# A helical minibinder against translation initiation factor 2

The starting design was a 75-residue minibinder with two helices joined by a loop. It lay along a helical sequence, possibly a single domain, from translation initiation factor 2 of Bacillales.

Target: MSNSNNQQFGQNTDSPEVFAAKLALFGTALATLGDAISTIAAGIVLQELEKANQEKANQQDTEDQRSEEMEKMQKQIDQLSKQIKKMEKRNGEWEDA

Starting design: SEEKRKKLEKALKTLETNRARLNGRKAINQKFVDTAGDEDAEDKEDARQTIANIDETLSVTNKYIAEAKARLAAL

Predicted complex (target, then binder):
Amino acid sequence: MSNSNNQQFGQNTDSPEVFAAKLALFGTALATLGDAISTIAAGIVLQELEKANQEKANQQDTEDQRSEEMEKMQKQIDQLSKQIKKMEKRNGEWEDA
Amino acid sequence: SEEKRKKLEKALKTLETNRARLNGRKAINQKFVDTAGDEDAEDKEDARQTIANIDETLSVTNKYIAEAKARLAAL
């Protein structure tokens, strides 16, 4: 199996099909962040409509809820950053060959 | 008012669409976790993190859906 192609040697241990599947999983993680942002935007609309119905609405509770949503969004961003770094490391191992 | 109803209905539609997409993505990640071998342990952990993030987002989405539905019912 001497391979001038090196398709089965070097740092790339995943088949193209397996790599594509893992890339698709990363896509679902990215899309999840997008849906979280869209959900927060819808929540802001609900909050604005609530002001018309409540004179002394729980303004502090709303601010706390918004803060929690932003923290969860930041956590997802950090996780995506880590996943991107893992993908770059795999490519770096490929380039070392 | 009618404008308020239209805004609530639009928000509800967006939220229900988000929920449907999140559930689909959860199933995709869960299938990977269930079928991938030990050689993919890191990628399985990443998928579990995505599932956890989906569940957190679904919790918020479901809360807002319930709020939107309750407000529509009160009109």

Binder helix 1 ran from target L49 past T39 and D35 to L25. The loop sat near target K22, and helix 2 ran back from target R90 past Q76 to L46 and E50.

All structures and binding effects described here are computational predictions, not measurements. Each trial applied mutations to the best design so far, and was compared with it.

## The central groove and its rim

Trial 1 combined L15A and R71D, which was expected to reduce affinity. Binder L15 had packed against target T39 and A42, whereas alanine made no steady contact. Binder R71 had formed a salt bridge with target E50 and a hydrogen bond to the L46 backbone. Aspartate lost both and put a negative charge beside E50. Either mutation could have been responsible.

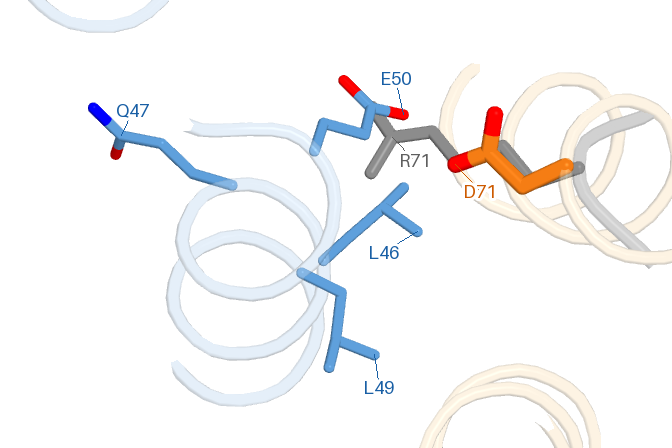
R71D near target L46, L49 and E50, with the old side chain gray, the new one orange and target residues blue. Throughout, dashed lines are the polar contacts of just the one model drawn; the text goes by what most predictions agree on, which may be fewer bonds.

In trial 2, R25I and T61Y sharply reduced expected affinity, and the variant could not be placed reliably. Binder R25 had paired with target D35, and binder T61 had hydrogen-bonded to target T39. Tyrosine may have been too large for the threonine's place, but the new contacts were unknown.

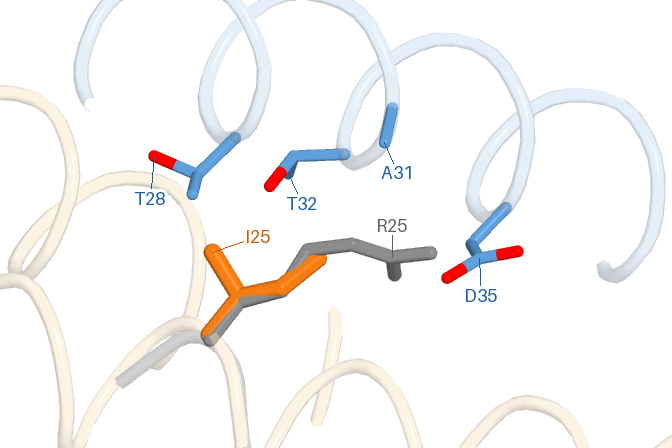
R25I near target T28, A31 and D35, with the variant laid onto the earlier pose.

Trial 3 introduced R25S, N53S and Y64F, and the modelled interaction got stronger. Binder S25 gave up the salt bridge to target D35 but still touched T28. Binder S53 traded a hydrogen bond with target Q79 for one with Q76, and packed against L80. Without its hydroxyl, the ring at binder position 64 lost hydrogen bonds to target Q65 and E69, kept T39, G43 and L46, and packed against R66, E69 and M70. Smaller side chains may have let the helices settle together. The mutations shared the credit, and this became the best design so far.

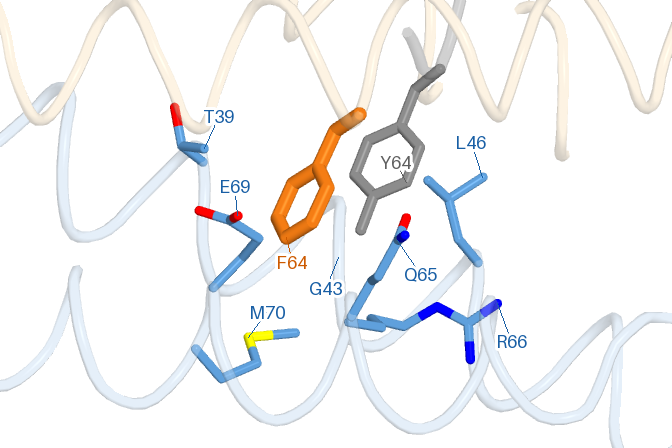
Y64F among target T39, G43, L46, R66, E69 and M70.

F64I and A68V, in trial 4, left expected affinity about the same. Binder I64 only grazed the site the ring had filled, while V68 packed more fully than alanine against target L46, perhaps compensating. Neither was kept.

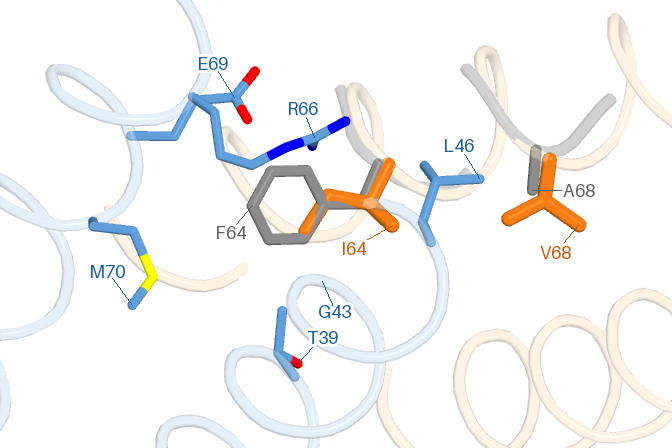
F64I and A68V near target T39, G43, L46 and E69.

## Around target T32 and D35

Trial 5 paired K7R with L22E, and the modelled interaction held steady. Binder R7 stayed against target L49 and added a salt bridge to E48. Binder E22 kept leucine's packing and hydrogen-bonded to target T32, but brought a like charge near D35. Gains and costs may have cancelled, and the pair was set aside.

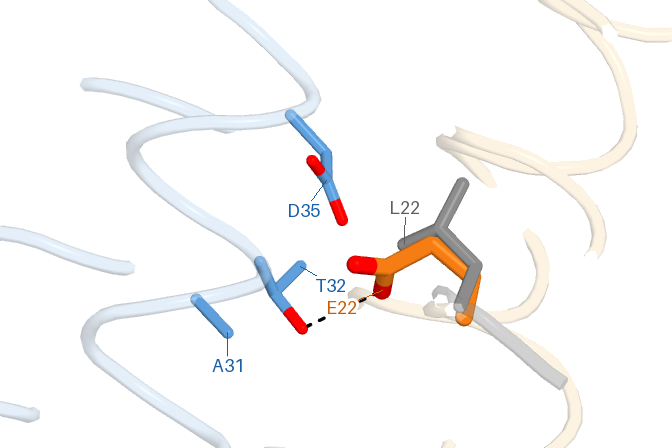
L22E beside target A31, T32 and D35.

With R21Q and T57I, trial 6 was expected to enhance affinity. Binder Q21 replaced a salt bridge to target D35 with a neutral hydrogen bond. Binder I57 retained threonine's contacts with target A36 and M73 and also reached Q76. Isoleucine plausibly suited this largely nonpolar patch better than a hydroxyl-bearing side chain, although neither mutation was tested alone. Both joined the best design so far.

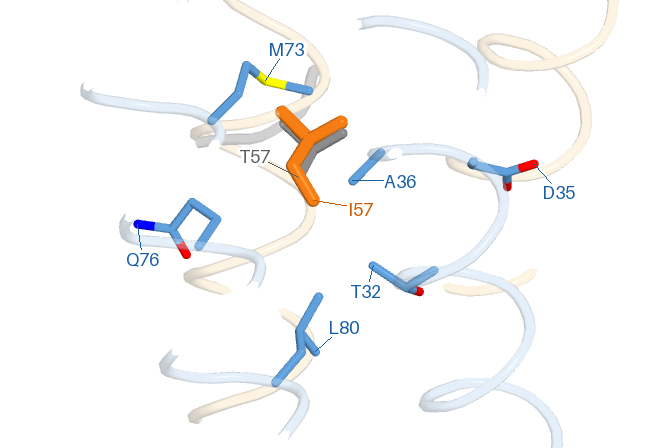
T57I near target A36, M73 and Q76.

## The loop and the face of helix 1

Trial 7 made D40E and E56Q, with no clear change in expected affinity. Binder E40 kept the salt bridge to target K22 and no longer sat close to the like-charged D14. Binder Q56 lost a salt bridge to target K72 but still packed against Q76. Neither was carried forward.

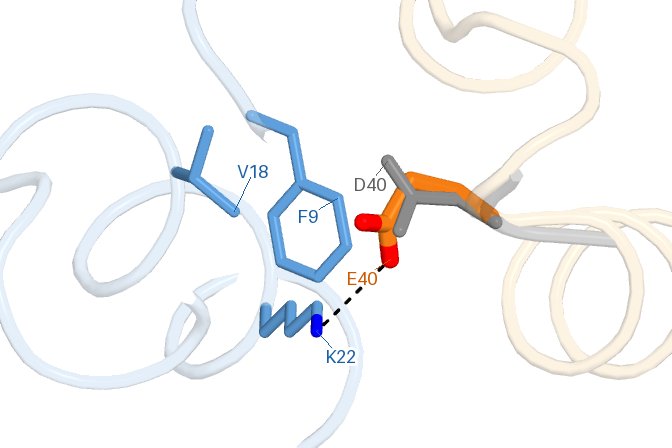
D40E near target F9, V18 and K22.

The modelled interaction of trial 8, carrying K7R, L15V and I54F, got much weaker. Binder R7 still lay against target L49, but V15 lost leucine's contact with A42. Binder F54 spread from target T32 to T28 and L80, while binder T50 lost its hydrogen bond to target Q83. The ring may have crowded the interface, so touching more residues did not necessarily mean fitting better.

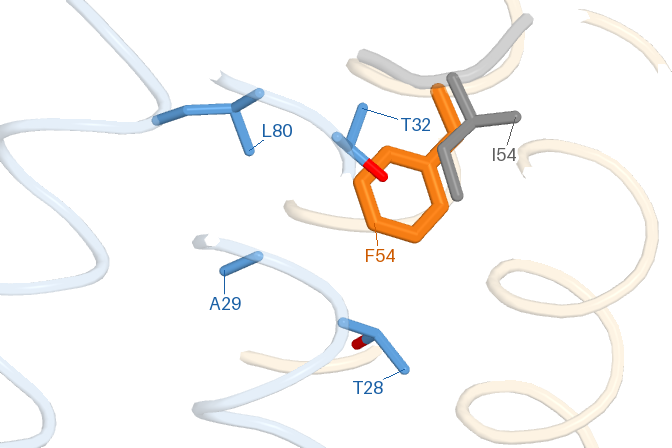
I54F among target T28, A29, T32 and L80.

In trial 9, K7R and N18R made little difference to expected affinity and were not adopted. Binder R7 packed against target L49 as lysine had. Binder R18 exchanged hydrogen bonds to target S38 and T39 for a salt bridge to D35, apparently an even trade.

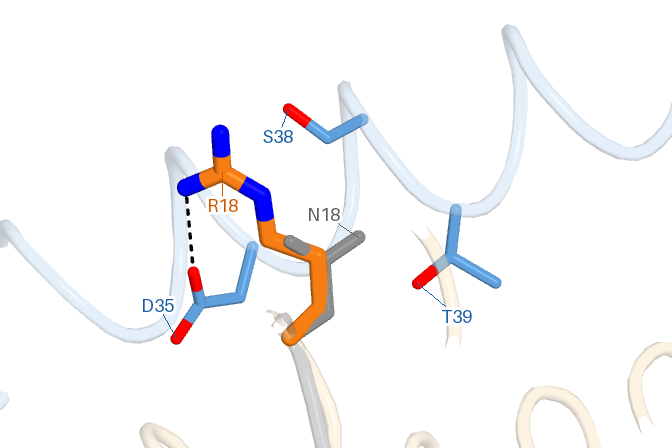
N18R beside target D35, S38 and T39.

## Helix 2 and its charged neighbours

K63R and F64S, in trial 10, left the modelled interaction essentially unchanged. Binder S64 lost nearly all the ring's packing. Binder R63 formed a salt bridge with target E69, which lysine had only brushed, although it also approached the like-charged R66. That bridge may have offset the loss, but the ring was evidently dispensable here. The best design so far stood.

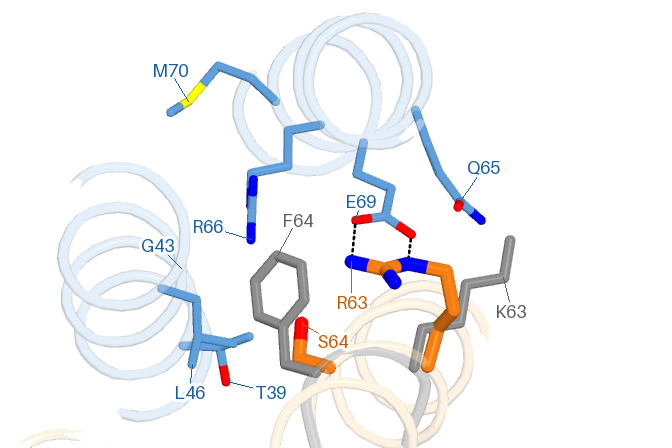
F64S and K63R near target L46, Q65, R66 and E69.

Trial 11 brought E42K and K63N, and expected affinity was again similar. Binder K42 lost glutamate's salt bridge to target R90, while N63 gained a hydrogen bond to target E69. Neither was retained.

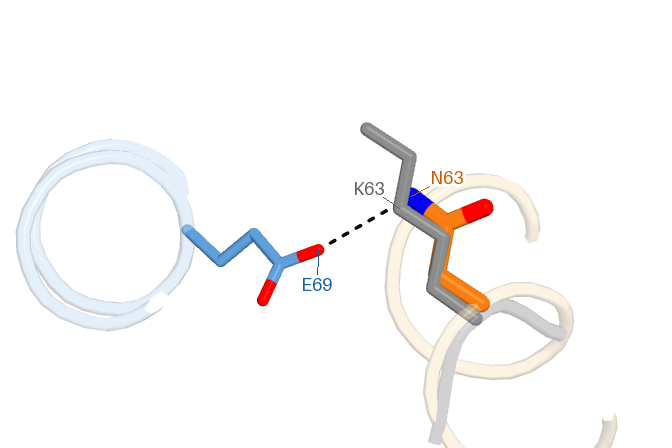
K63N beside target E69.

For I28Y, D46E and T50N in trial 12, the modelled interaction got weaker. Binder Y28 extended beyond target T28 to A24, L25 and the A21 backbone. Binder E46 kept a salt bridge to target R90 but lost that to K86, along with a backbone hydrogen bond to Q83. Binder N50 also lost threonine's hydrogen bond to target Q83. Disturbing this polar cluster may have outweighed the tyrosine's added contacts.

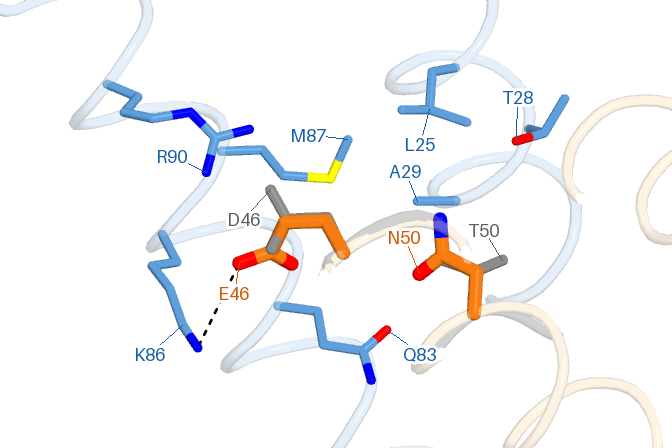
D46E and T50N near target Q83, K86, M87 and R90.

## Both ends of the interface

Trial 13 combined K4L, S25N and E42R, which was expected to reduce affinity. Binder L4 packed against target L49 in place of lysine's hydrogen bond to N53. Binder N25 touched target T28 as serine had, and R42 turned a salt bridge with target R90 into a meeting of like charges. The contacts did not single out a cause.

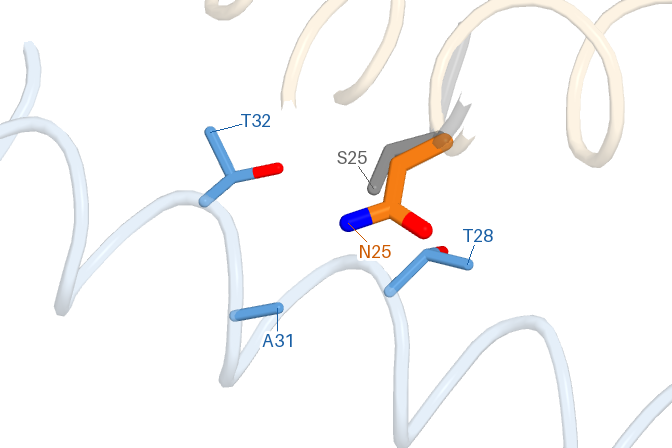
S25N near target T28, A31 and T32.

With D43E, E56K and R71Q, trial 14 showed a large fall in expected affinity and no dependable binding arrangement. Binder D43 had paired with target K22 and R90, E56 with target K72, and R71 had hydrogen-bonded to the target backbone at L46 and L49. Lysine facing target K72 could have been repulsive, but this remained conjecture.

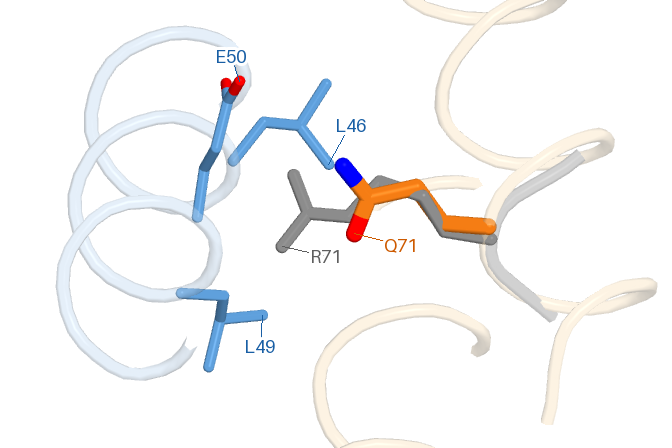
R71Q near target L46, L49 and E50, with the variant laid onto the earlier pose.

Trial 15 introduced L15N, L22Q and R71M, and the modelled interaction got far weaker. Binder N15 only skimmed target T39 and A42, and Q22 lost contact with target T32. Binder M71 kept its packing but could not supply arginine's hydrogen bonds. Since every replacement of binder L15 had accompanied a loss, its nonpolar bulk was a likely contributor.

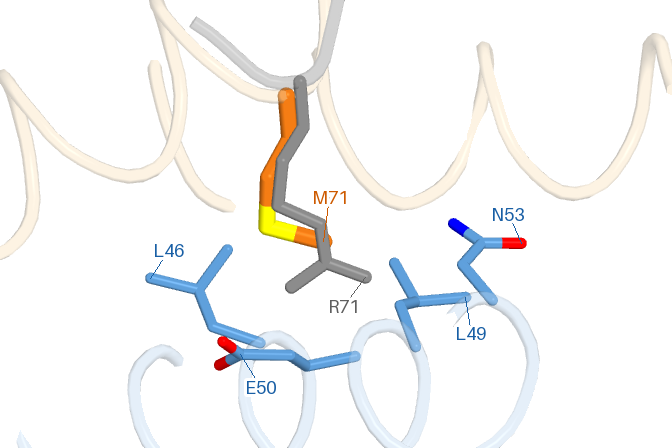
R71M near target L46, L49, E50 and N53.

E42R and Q49M, in trial 16, scarcely moved expected affinity and were not kept. Binder R42 again faced target R90, and M49 touched target Q83 as lightly as glutamine had. Tolerance of this charge reversal suggested that K4L or S25N mattered more in trial 13.

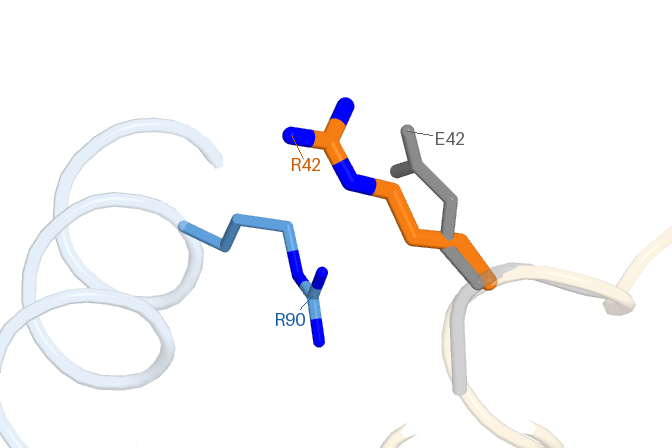
E42R beside target R90.

## Along the groove and its edges

In trial 17, A11I, N18Y and T50Y were expected to reduce affinity greatly, and the variant's position on the target was uncertain. Binder A11 had lightly touched target A42 and L46, N18 had hydrogen-bonded to target S38 and T39, and T50 to target Q83. All three side chains grew, so crowding was plausible. Arginine had been tolerated at binder position 18, but it is more flexible than a ring.

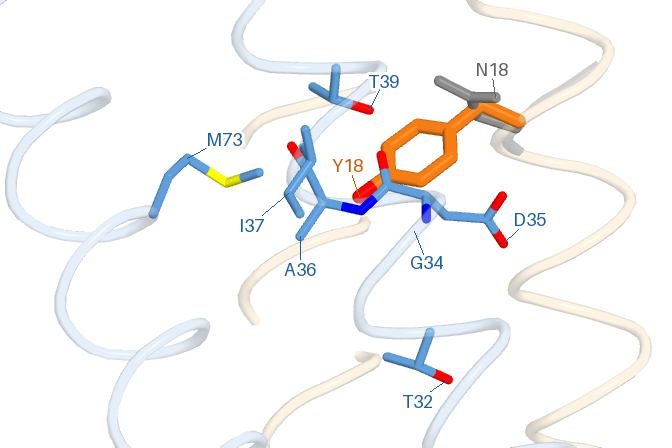
N18Y near target D35, A36 and T39, with the variant laid onto the earlier pose.

Trial 18 made V60E, E67L and R71E, and the modelled interaction stayed comparable. Binder E60 kept valine's packing despite the like charge of target E69. Binder L67 lost a salt bridge to target R66 but removed a repulsion with E50. Binder E71 hydrogen-bonded to target N53 instead of the backbone at L46 and L49, so arginine was not indispensable there. None was carried forward.

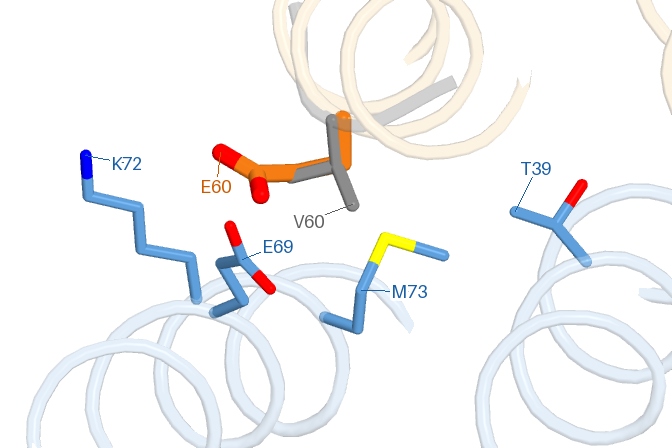
V60E near target T39, E69, K72 and M73.

## What this target wants from a binder

The best design overall came from trial 6 and carried R21Q, R25S, N53S, T57I and Y64F. Its interface was confidently modelled, and its expected affinity was much higher than that of the starting design.

Final design: SEEKRKKLEKALKTLETNRAQLNGSKAINQKFVDTAGDEDAEDKEDARQTIASIDEILSVTNKFIAEAKARLAAL

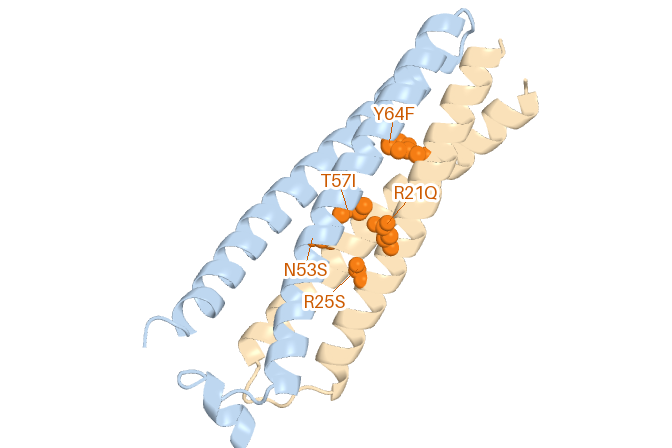
The final complex, with the target pale blue, the binder pale orange and side chains that differ from the start shown as orange spheres.

The predictions favored moderately sized nonpolar side chains in the centre: binder L15 against target T39 and A42, I54 against target T32, and I57 against target A36 and M73. Binder F64 packed broadly, although smaller residues were tolerated alongside other mutations.

Around this core, they favored compact, neutral hydrogen-bonding groups: binder Q21 at target D35, S53 at target Q76, T50 at target Q83 and T61 at target T39, with a small serine at binder position 25. They also favored keeping the short acidic side chains of binder D43 and D46 opposite target K22, K86 and R90. Charge at binder positions 42 and 63 appeared to matter less.

The predictions argued against shrinking binder L15 or making it polar, and against placing aromatic rings at binder positions 18, 50, 54 or 61. Because every trial combined mutations, these preferences remained inferences about individual positions.